Engineer: What is the starting design, and how does it sit? The target is a bacterial pyridoxamine 5'-phosphate oxidase N-terminal domain-containing protein: MDPNTEALLQALLTGTPVAALGTLHEGAPFVSMAPVVPAPDGAGFLIHVSRLAQHTRDLLADARMSLMLVAPLTEGQDPLALPRLTLQGMAEEIPAGSGAHAAAAEAYLARFPQAELTLGLGDFSFFLLRPAAGRLVLGFGRALSLDASQIRTALSGVR

The design is a 63-residue minibinder: SEERERIERLGRKMKRKYFKKHPELKRQYKEKVREGIIKSDRSFLDFFLKKFFGQSLDEFKKQ

Analyst: All structures and binding effects here are computed predictions, not measurements. The binder's first helix runs past target Leu52, Asp123, Phe124, Leu121 and Glu116. Phenylalanines on its third helix cover target Leu117, Thr118 and Phe124. Its fourth helix and tail meet target Ser50, Leu52, Gln54 and His55. Each variant is compared with the parent, the best design so far.

Engineer: Binder Leu10 touches target Leu52 and Asp123, while binder Gln63 forms backbone hydrogen bonds with target Gln54 and His55. What does L10I+Q63L do?

Analyst: It ranks lower. The binder cannot be placed reliably, and neither replacement can be blamed alone.

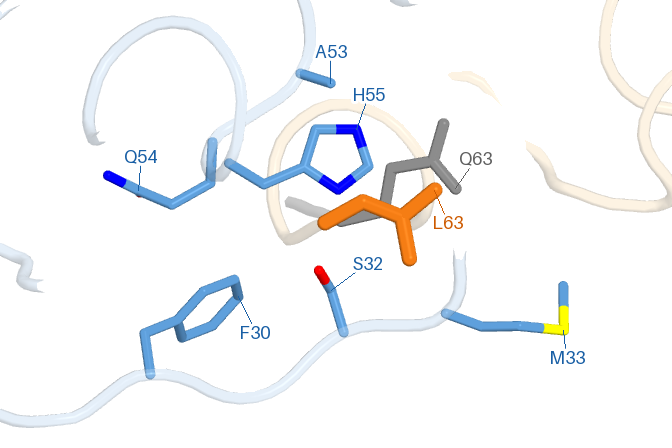
Q63L near target Ala53, Gln54 and His55, with the old side chain gray, the new one orange and target residues blue. Throughout, dashed lines are the polar contacts of just the one model drawn; the text counts only contacts that most of the models share.

Engineer: What about aromatic rings at those positions, L10H+Q63Y?

Analyst: The calculation disfavors them. With the bound arrangement uncertain, there are no contacts to explain why.

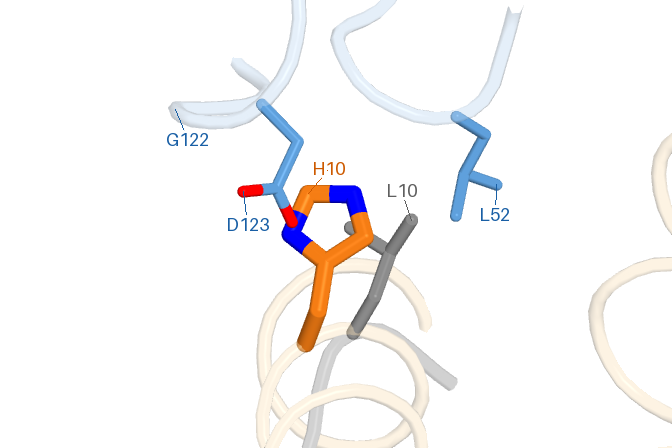
L10H, overlaid on the parent's pose, near target Leu52, Gly122 and Asp123.

Engineer: And K21Y+Q63Y? Binder Lys21 forms a salt bridge with target Glu116.

Analyst: This underperforms in silico, without a dependable placement. Tyrosine cannot keep the salt bridge, which may matter, but the tail changes too.

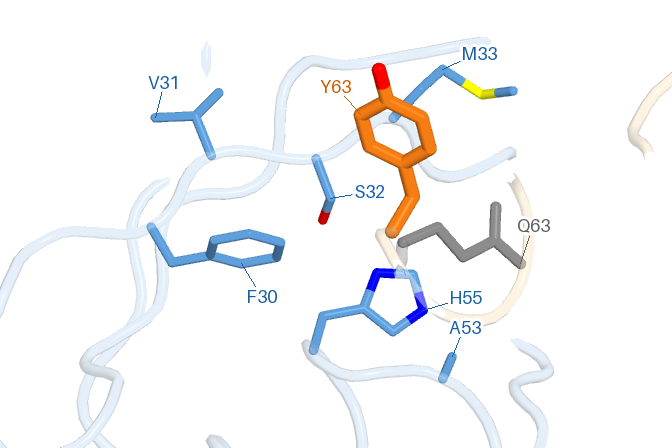
Q63Y near target Phe30, Met33 and His55.

Engineer: L10N+M14F alters binder Leu10 along with Met14, which lies against target Leu121 and Phe124. How does it fare?

Analyst: It is predicted to impair binding, and no clear pose emerges. Either the polar asparagine or the rigid ring might suit this largely nonpolar patch poorly.

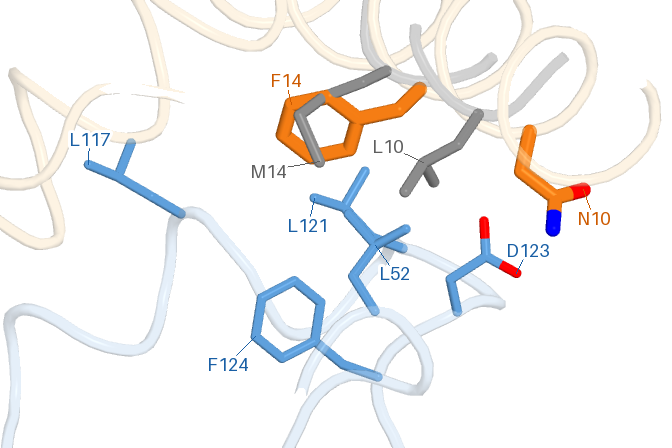
L10N+M14F, overlaid on the parent's pose, near target Leu52, Leu121 and Phe124.

Engineer: Binder Lys61 shares a backbone hydrogen bond with target Gln54. What happens with K61L?

Analyst: It ranks lower, with its placement unresolved. Leucine has the same backbone groups, so that bond does not explain the result.

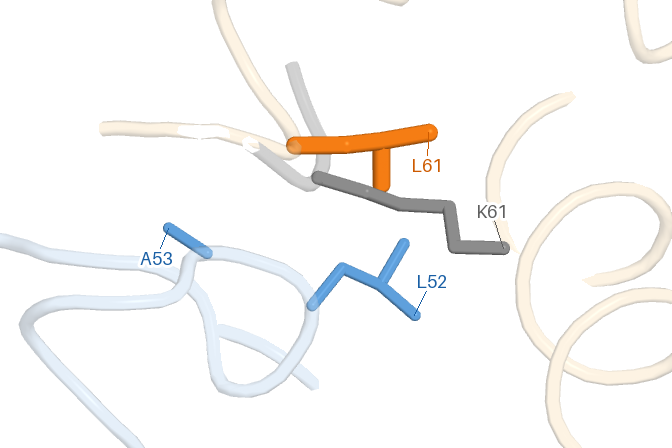
K61L beside target Leu52 and Ala53.

Engineer: And K13E+K61I? Besides Lys61, it replaces binder Lys13, which has no lasting target contact.

Analyst: This pair is predicted to improve binding and becomes the parent. Glu13 touches target Leu121 and hydrogen-bonds to the Gly122 backbone, while Ile61 keeps the bond to target Gln54. Binder Tyr18 and Phe53 gain contacts with target Leu117, and target Leu52 now meets binder Arg6 instead of Leu10. The added contacts may help, but neither replacement is isolated.

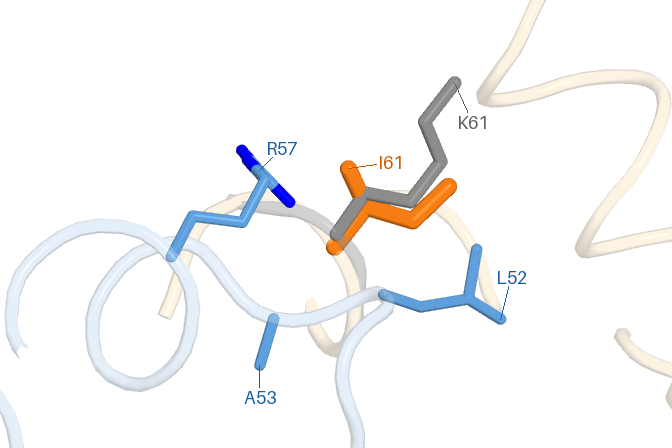
K61I beside target Leu52, Ala53 and Arg57.

Engineer: Binder Arg6 rests against target Leu52 and the similarly charged Arg51, and forms a salt bridge with target Asp123. What does R6W do?

Analyst: It is disfavored by the calculation. Tryptophan touches all three residues but carries no charge, suggesting that the salt bridge is worth more than relief from the repulsion.

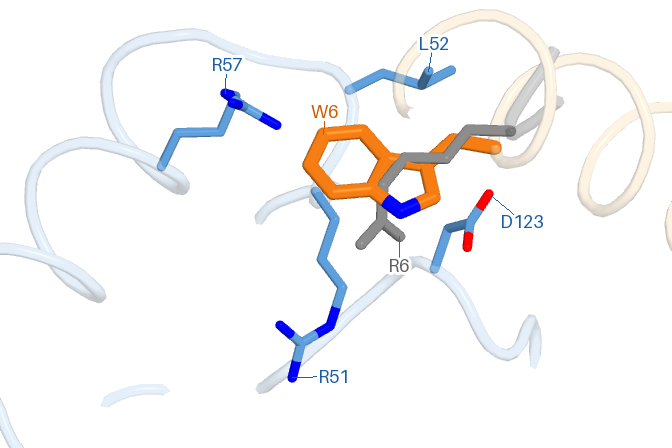
R6W among target Arg51, Leu52 and Asp123.

Engineer: What about Q63Y alone, where the binder's glutamine leans on target His55 and pairs with the target backbone?

Analyst: It ranks far lower, with no trustworthy pose. The bulky ring may keep the tail from lining up for its backbone bonds.

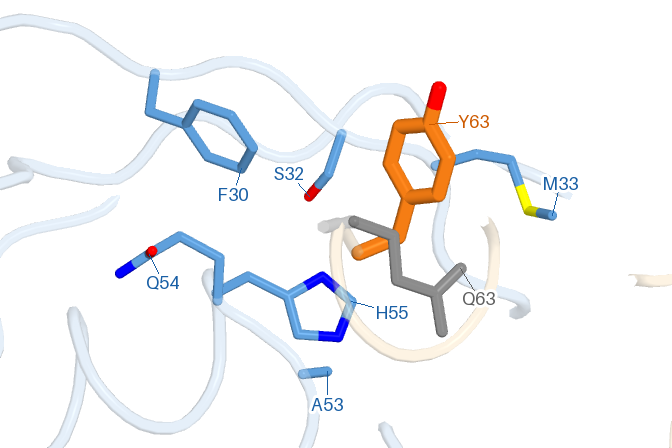
Q63Y near target Phe30, Gln54 and His55.

Engineer: K17Q+Y18M+Q63N changes the tail and first helix. Binder Lys17 bonds to the backbone of target Gly120, and binder Tyr18 to that of target Leu117 while also touching Leu121. What results?

Analyst: The variant underperforms in silico. Asn63 keeps the backbone bonds but stops leaning on target His55. Gln17 reaches target Glu116 and Leu117, Met18 has no stable contact, and binder Glu13 loses its partners. These losses may outweigh the gains, though no single replacement can be blamed.

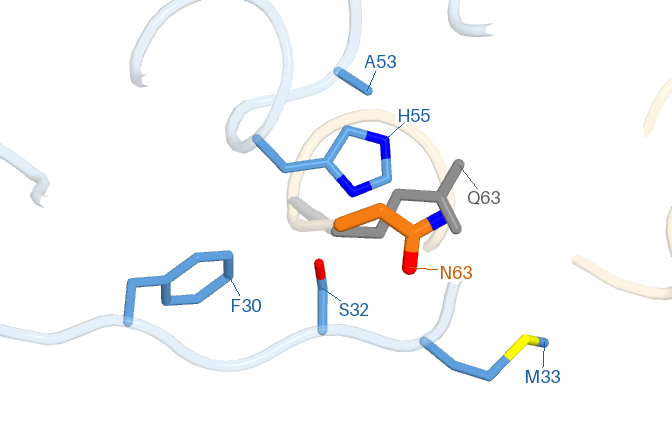
Q63N near target Ser32, Ala53 and His55.

Engineer: Binder Phe60 sits against target Ser50, Leu52 and Phe124. How does F60K compare?

Analyst: It is predicted to impair binding severely, and the binder's position becomes uncertain. A charged side chain probably fits badly against this mostly hydrophobic surface.

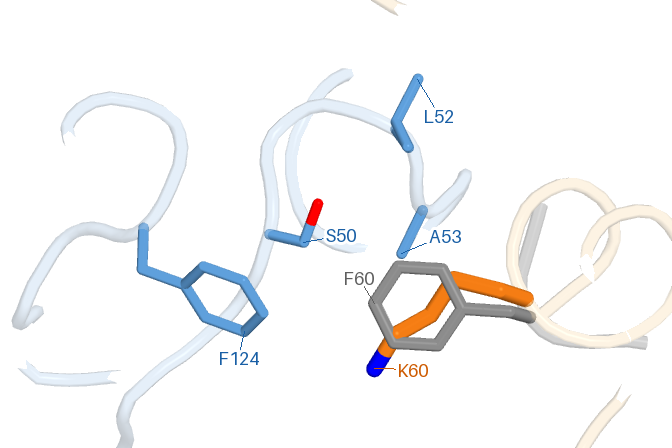
F60K among target Ser50, Leu52 and Phe124.

Engineer: Binder Ile7 also touches target Leu52. What about I7D?

Analyst: The calculation strongly disfavors it and settles on no pose. Aspartate likely removes nonpolar cover from that leucine and adds a charge that is costly to bury.

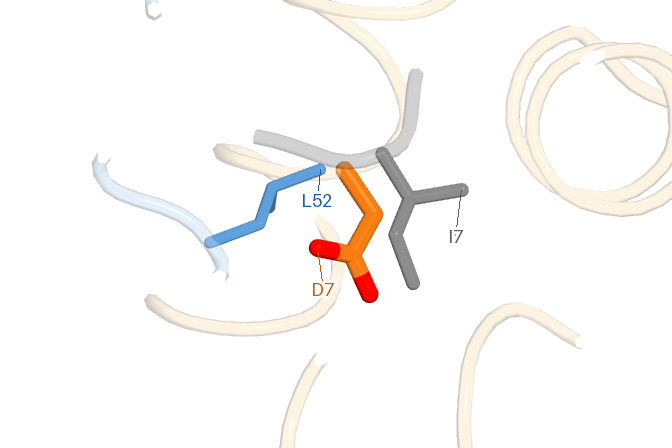
I7D beside target Leu52.

Engineer: Y18N removes the binder ring that lies on target Leu117 and Leu121. How does it rank?

Analyst: Far higher, making it the parent. Asn18 still touches target Leu117 and bonds to its backbone. Binder Lys17 now lies against target Leu117 and Leu121, and binder Leu10 reaches target Phe124, although binder Glu13 and Phe53 lose some packing. The smaller side chain may let the helix settle better while preserving the hydrogen bond.

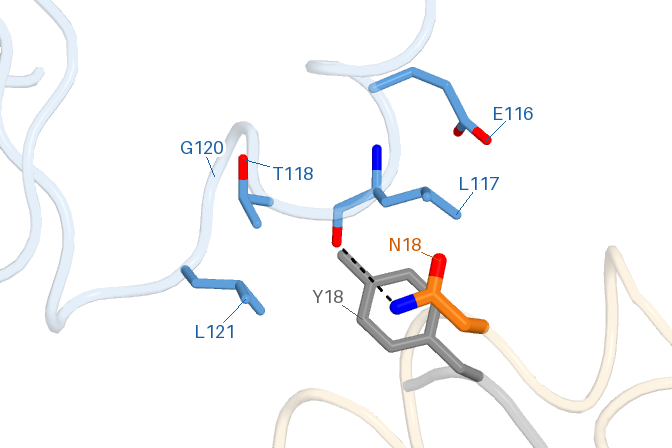
Y18N near target Glu116, Leu117 and Leu121.

Engineer: What does M14I+F52Y+K62N do? Binder Met14 contacts target Leu121, Phe52 contacts target Gln114 and Leu117, and Lys62 only grazes target Phe30 and Gln54.

Analyst: It outperforms the parent in silico, and all three replacements carry forward. Tyr52 and Asn62 keep similar contacts, while Ile14 just brushes target Leu121. Binder Phe48 gains target Thr118, binder Phe53 takes over from Phe60 against target Phe124, and binder Glu13 loses its hydrogen bond. Better seating of the third helix could explain the gain, but the responsible replacement is unclear.

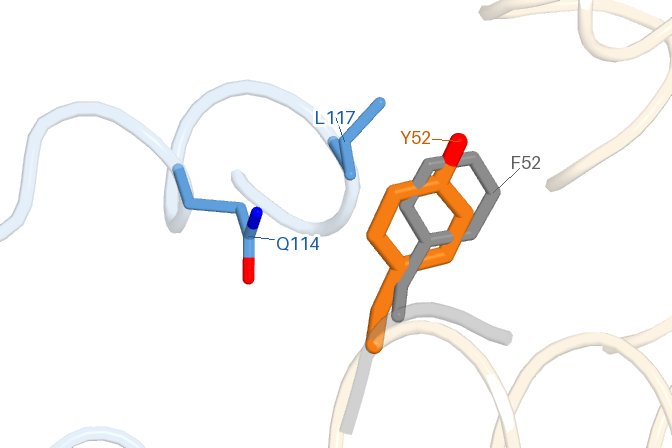
F52Y beside target Gln114 and Leu117.

Engineer: Binder Phe60 now touches target Ser50 and Leu52, and the tail still bonds to target Gln54 and His55. What about F60L+Q63W?

Analyst: It ranks much lower. Leu60 keeps those contacts and adds target Ala53, but Trp63 loses the backbone bonds and merely skims target Phe30 and Ser32. A detached tail is a plausible cause, though other contacts shift and the leucine may contribute.

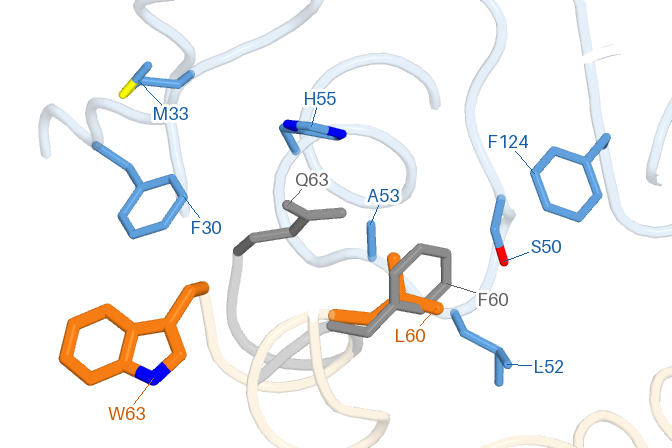
F60L+Q63W near target Phe30, Ser50, Leu52 and His55.

Engineer: And I7Y+F48M+I61V? Binder Ile7 meets target Leu52, Phe48 covers target Leu117 and Thr118, and Ile61 bonds to target Gln54.

Analyst: This is heavily disfavored by the calculation, leaving no reliable picture of the complex. Reshaping the hydrophobic contacts may be responsible, but this variant cannot separate the replacements.

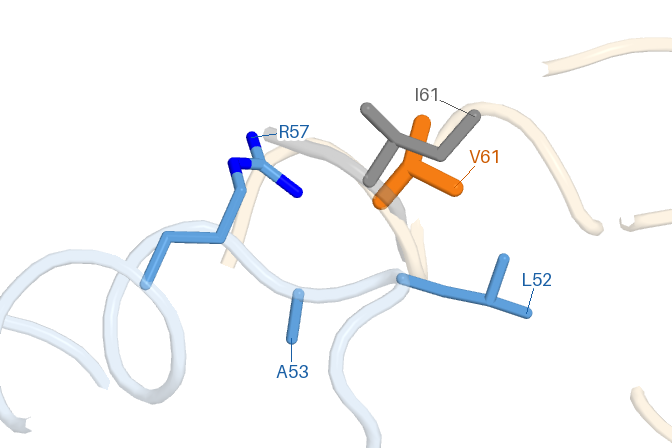
I61V near target Leu52, Ala53 and Arg57.

Engineer: What does I61V do alone at that backbone contact?

Analyst: It ranks about level, so the parent stays. Valine preserves the bond to target Gln54, which points toward I7Y, F48M or both in the previous loss.

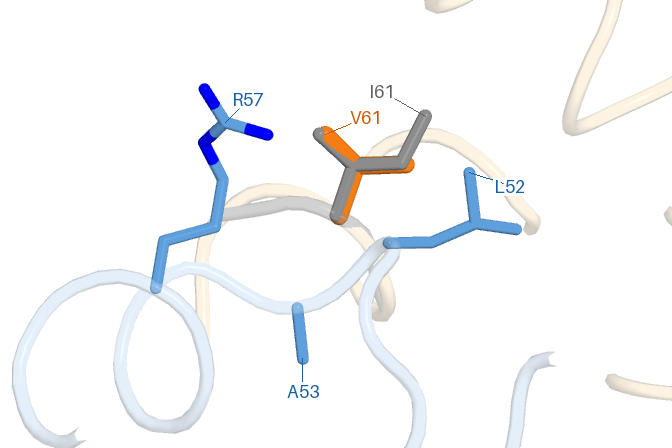
I61V beside target Leu52, Ala53 and Arg57.

Engineer: And a longer side chain there, I61M?

Analyst: Predicted binding is essentially unchanged, and Ile61 remains. Met61 keeps the backbone bond and touches target Leu52, while binder Phe60 loses that contact, so the changes may cancel.

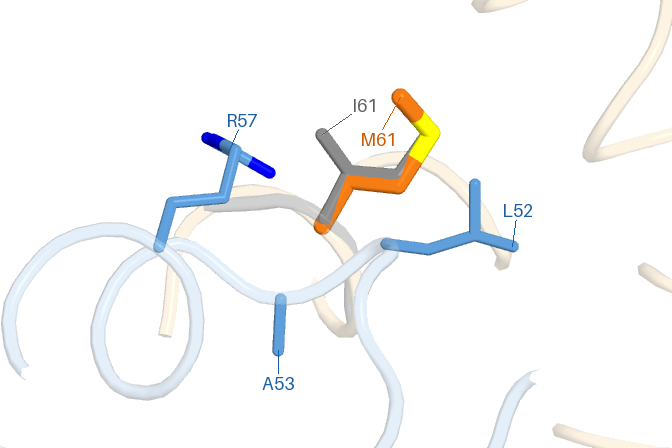
I61M beside target Leu52, Ala53 and Arg57.

Engineer: I7M+F48L changes the binder residues facing target Leu52, Leu117 and Thr118 to other hydrophobic ones. How does it fare?

Analyst: It underperforms badly in silico, and its binding mode is unclear. Shape seems to matter beyond hydrophobicity at one or both positions.

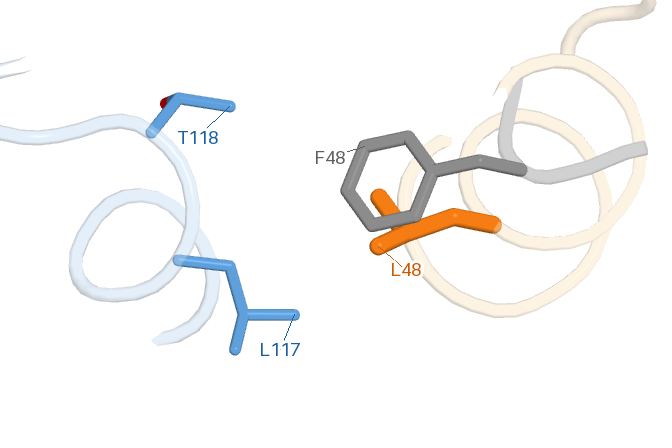
F48L beside target Leu117 and Thr118.

Engineer: Which design is best overall?

Analyst: The one carrying K13E+M14I+Y18N+F52Y+K61I+K62N. It ranks far above the start and has a confidently predicted interface: SEERERIERLGREIKRKNFKKHPELKRQYKEKVREGIIKSDRSFLDFFLKKYFGQSLDEFINQ

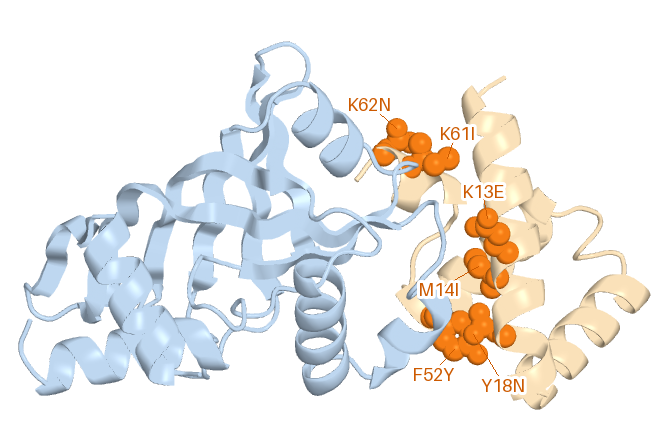
The final complex, with the target pale blue, the binder pale orange and side chains that differ from the start as orange spheres.

Engineer: What does this target want from a binder?

Analyst: The predictions favor hydrophobic cover on two patches. Binder Ile7 and Phe60 meet target Leu52. Binder Leu10 and the aromatic Phe48, Tyr52 and Phe53 cover the surface around target Leu117, Thr118, Leu121 and Phe124.

Around these, they favor well-placed polar groups. Binder Arg6 pairs with target Asp123, and binder Lys17, Lys21 and His22 engage target Glu116. At binder position 18, a small asparagine bonding to the target Leu117 backbone gives the clearest predicted gain from a single replacement.

Binder positions 61 and 63 hold the backbone of target Gln54 and His55. Isoleucine, valine and methionine serve about equally at 61, although leucine ranks below lysine in the starting design. Glutamine is preferred at 63, where every variant replacing it ranks lower, though only tyrosine appears alone.

The predictions argue against aspartate at binder position 7, lysine at 60, tryptophan at 6 and bulky rings at 63, and against changing Ile7 and Phe48 together, even to other hydrophobic residues.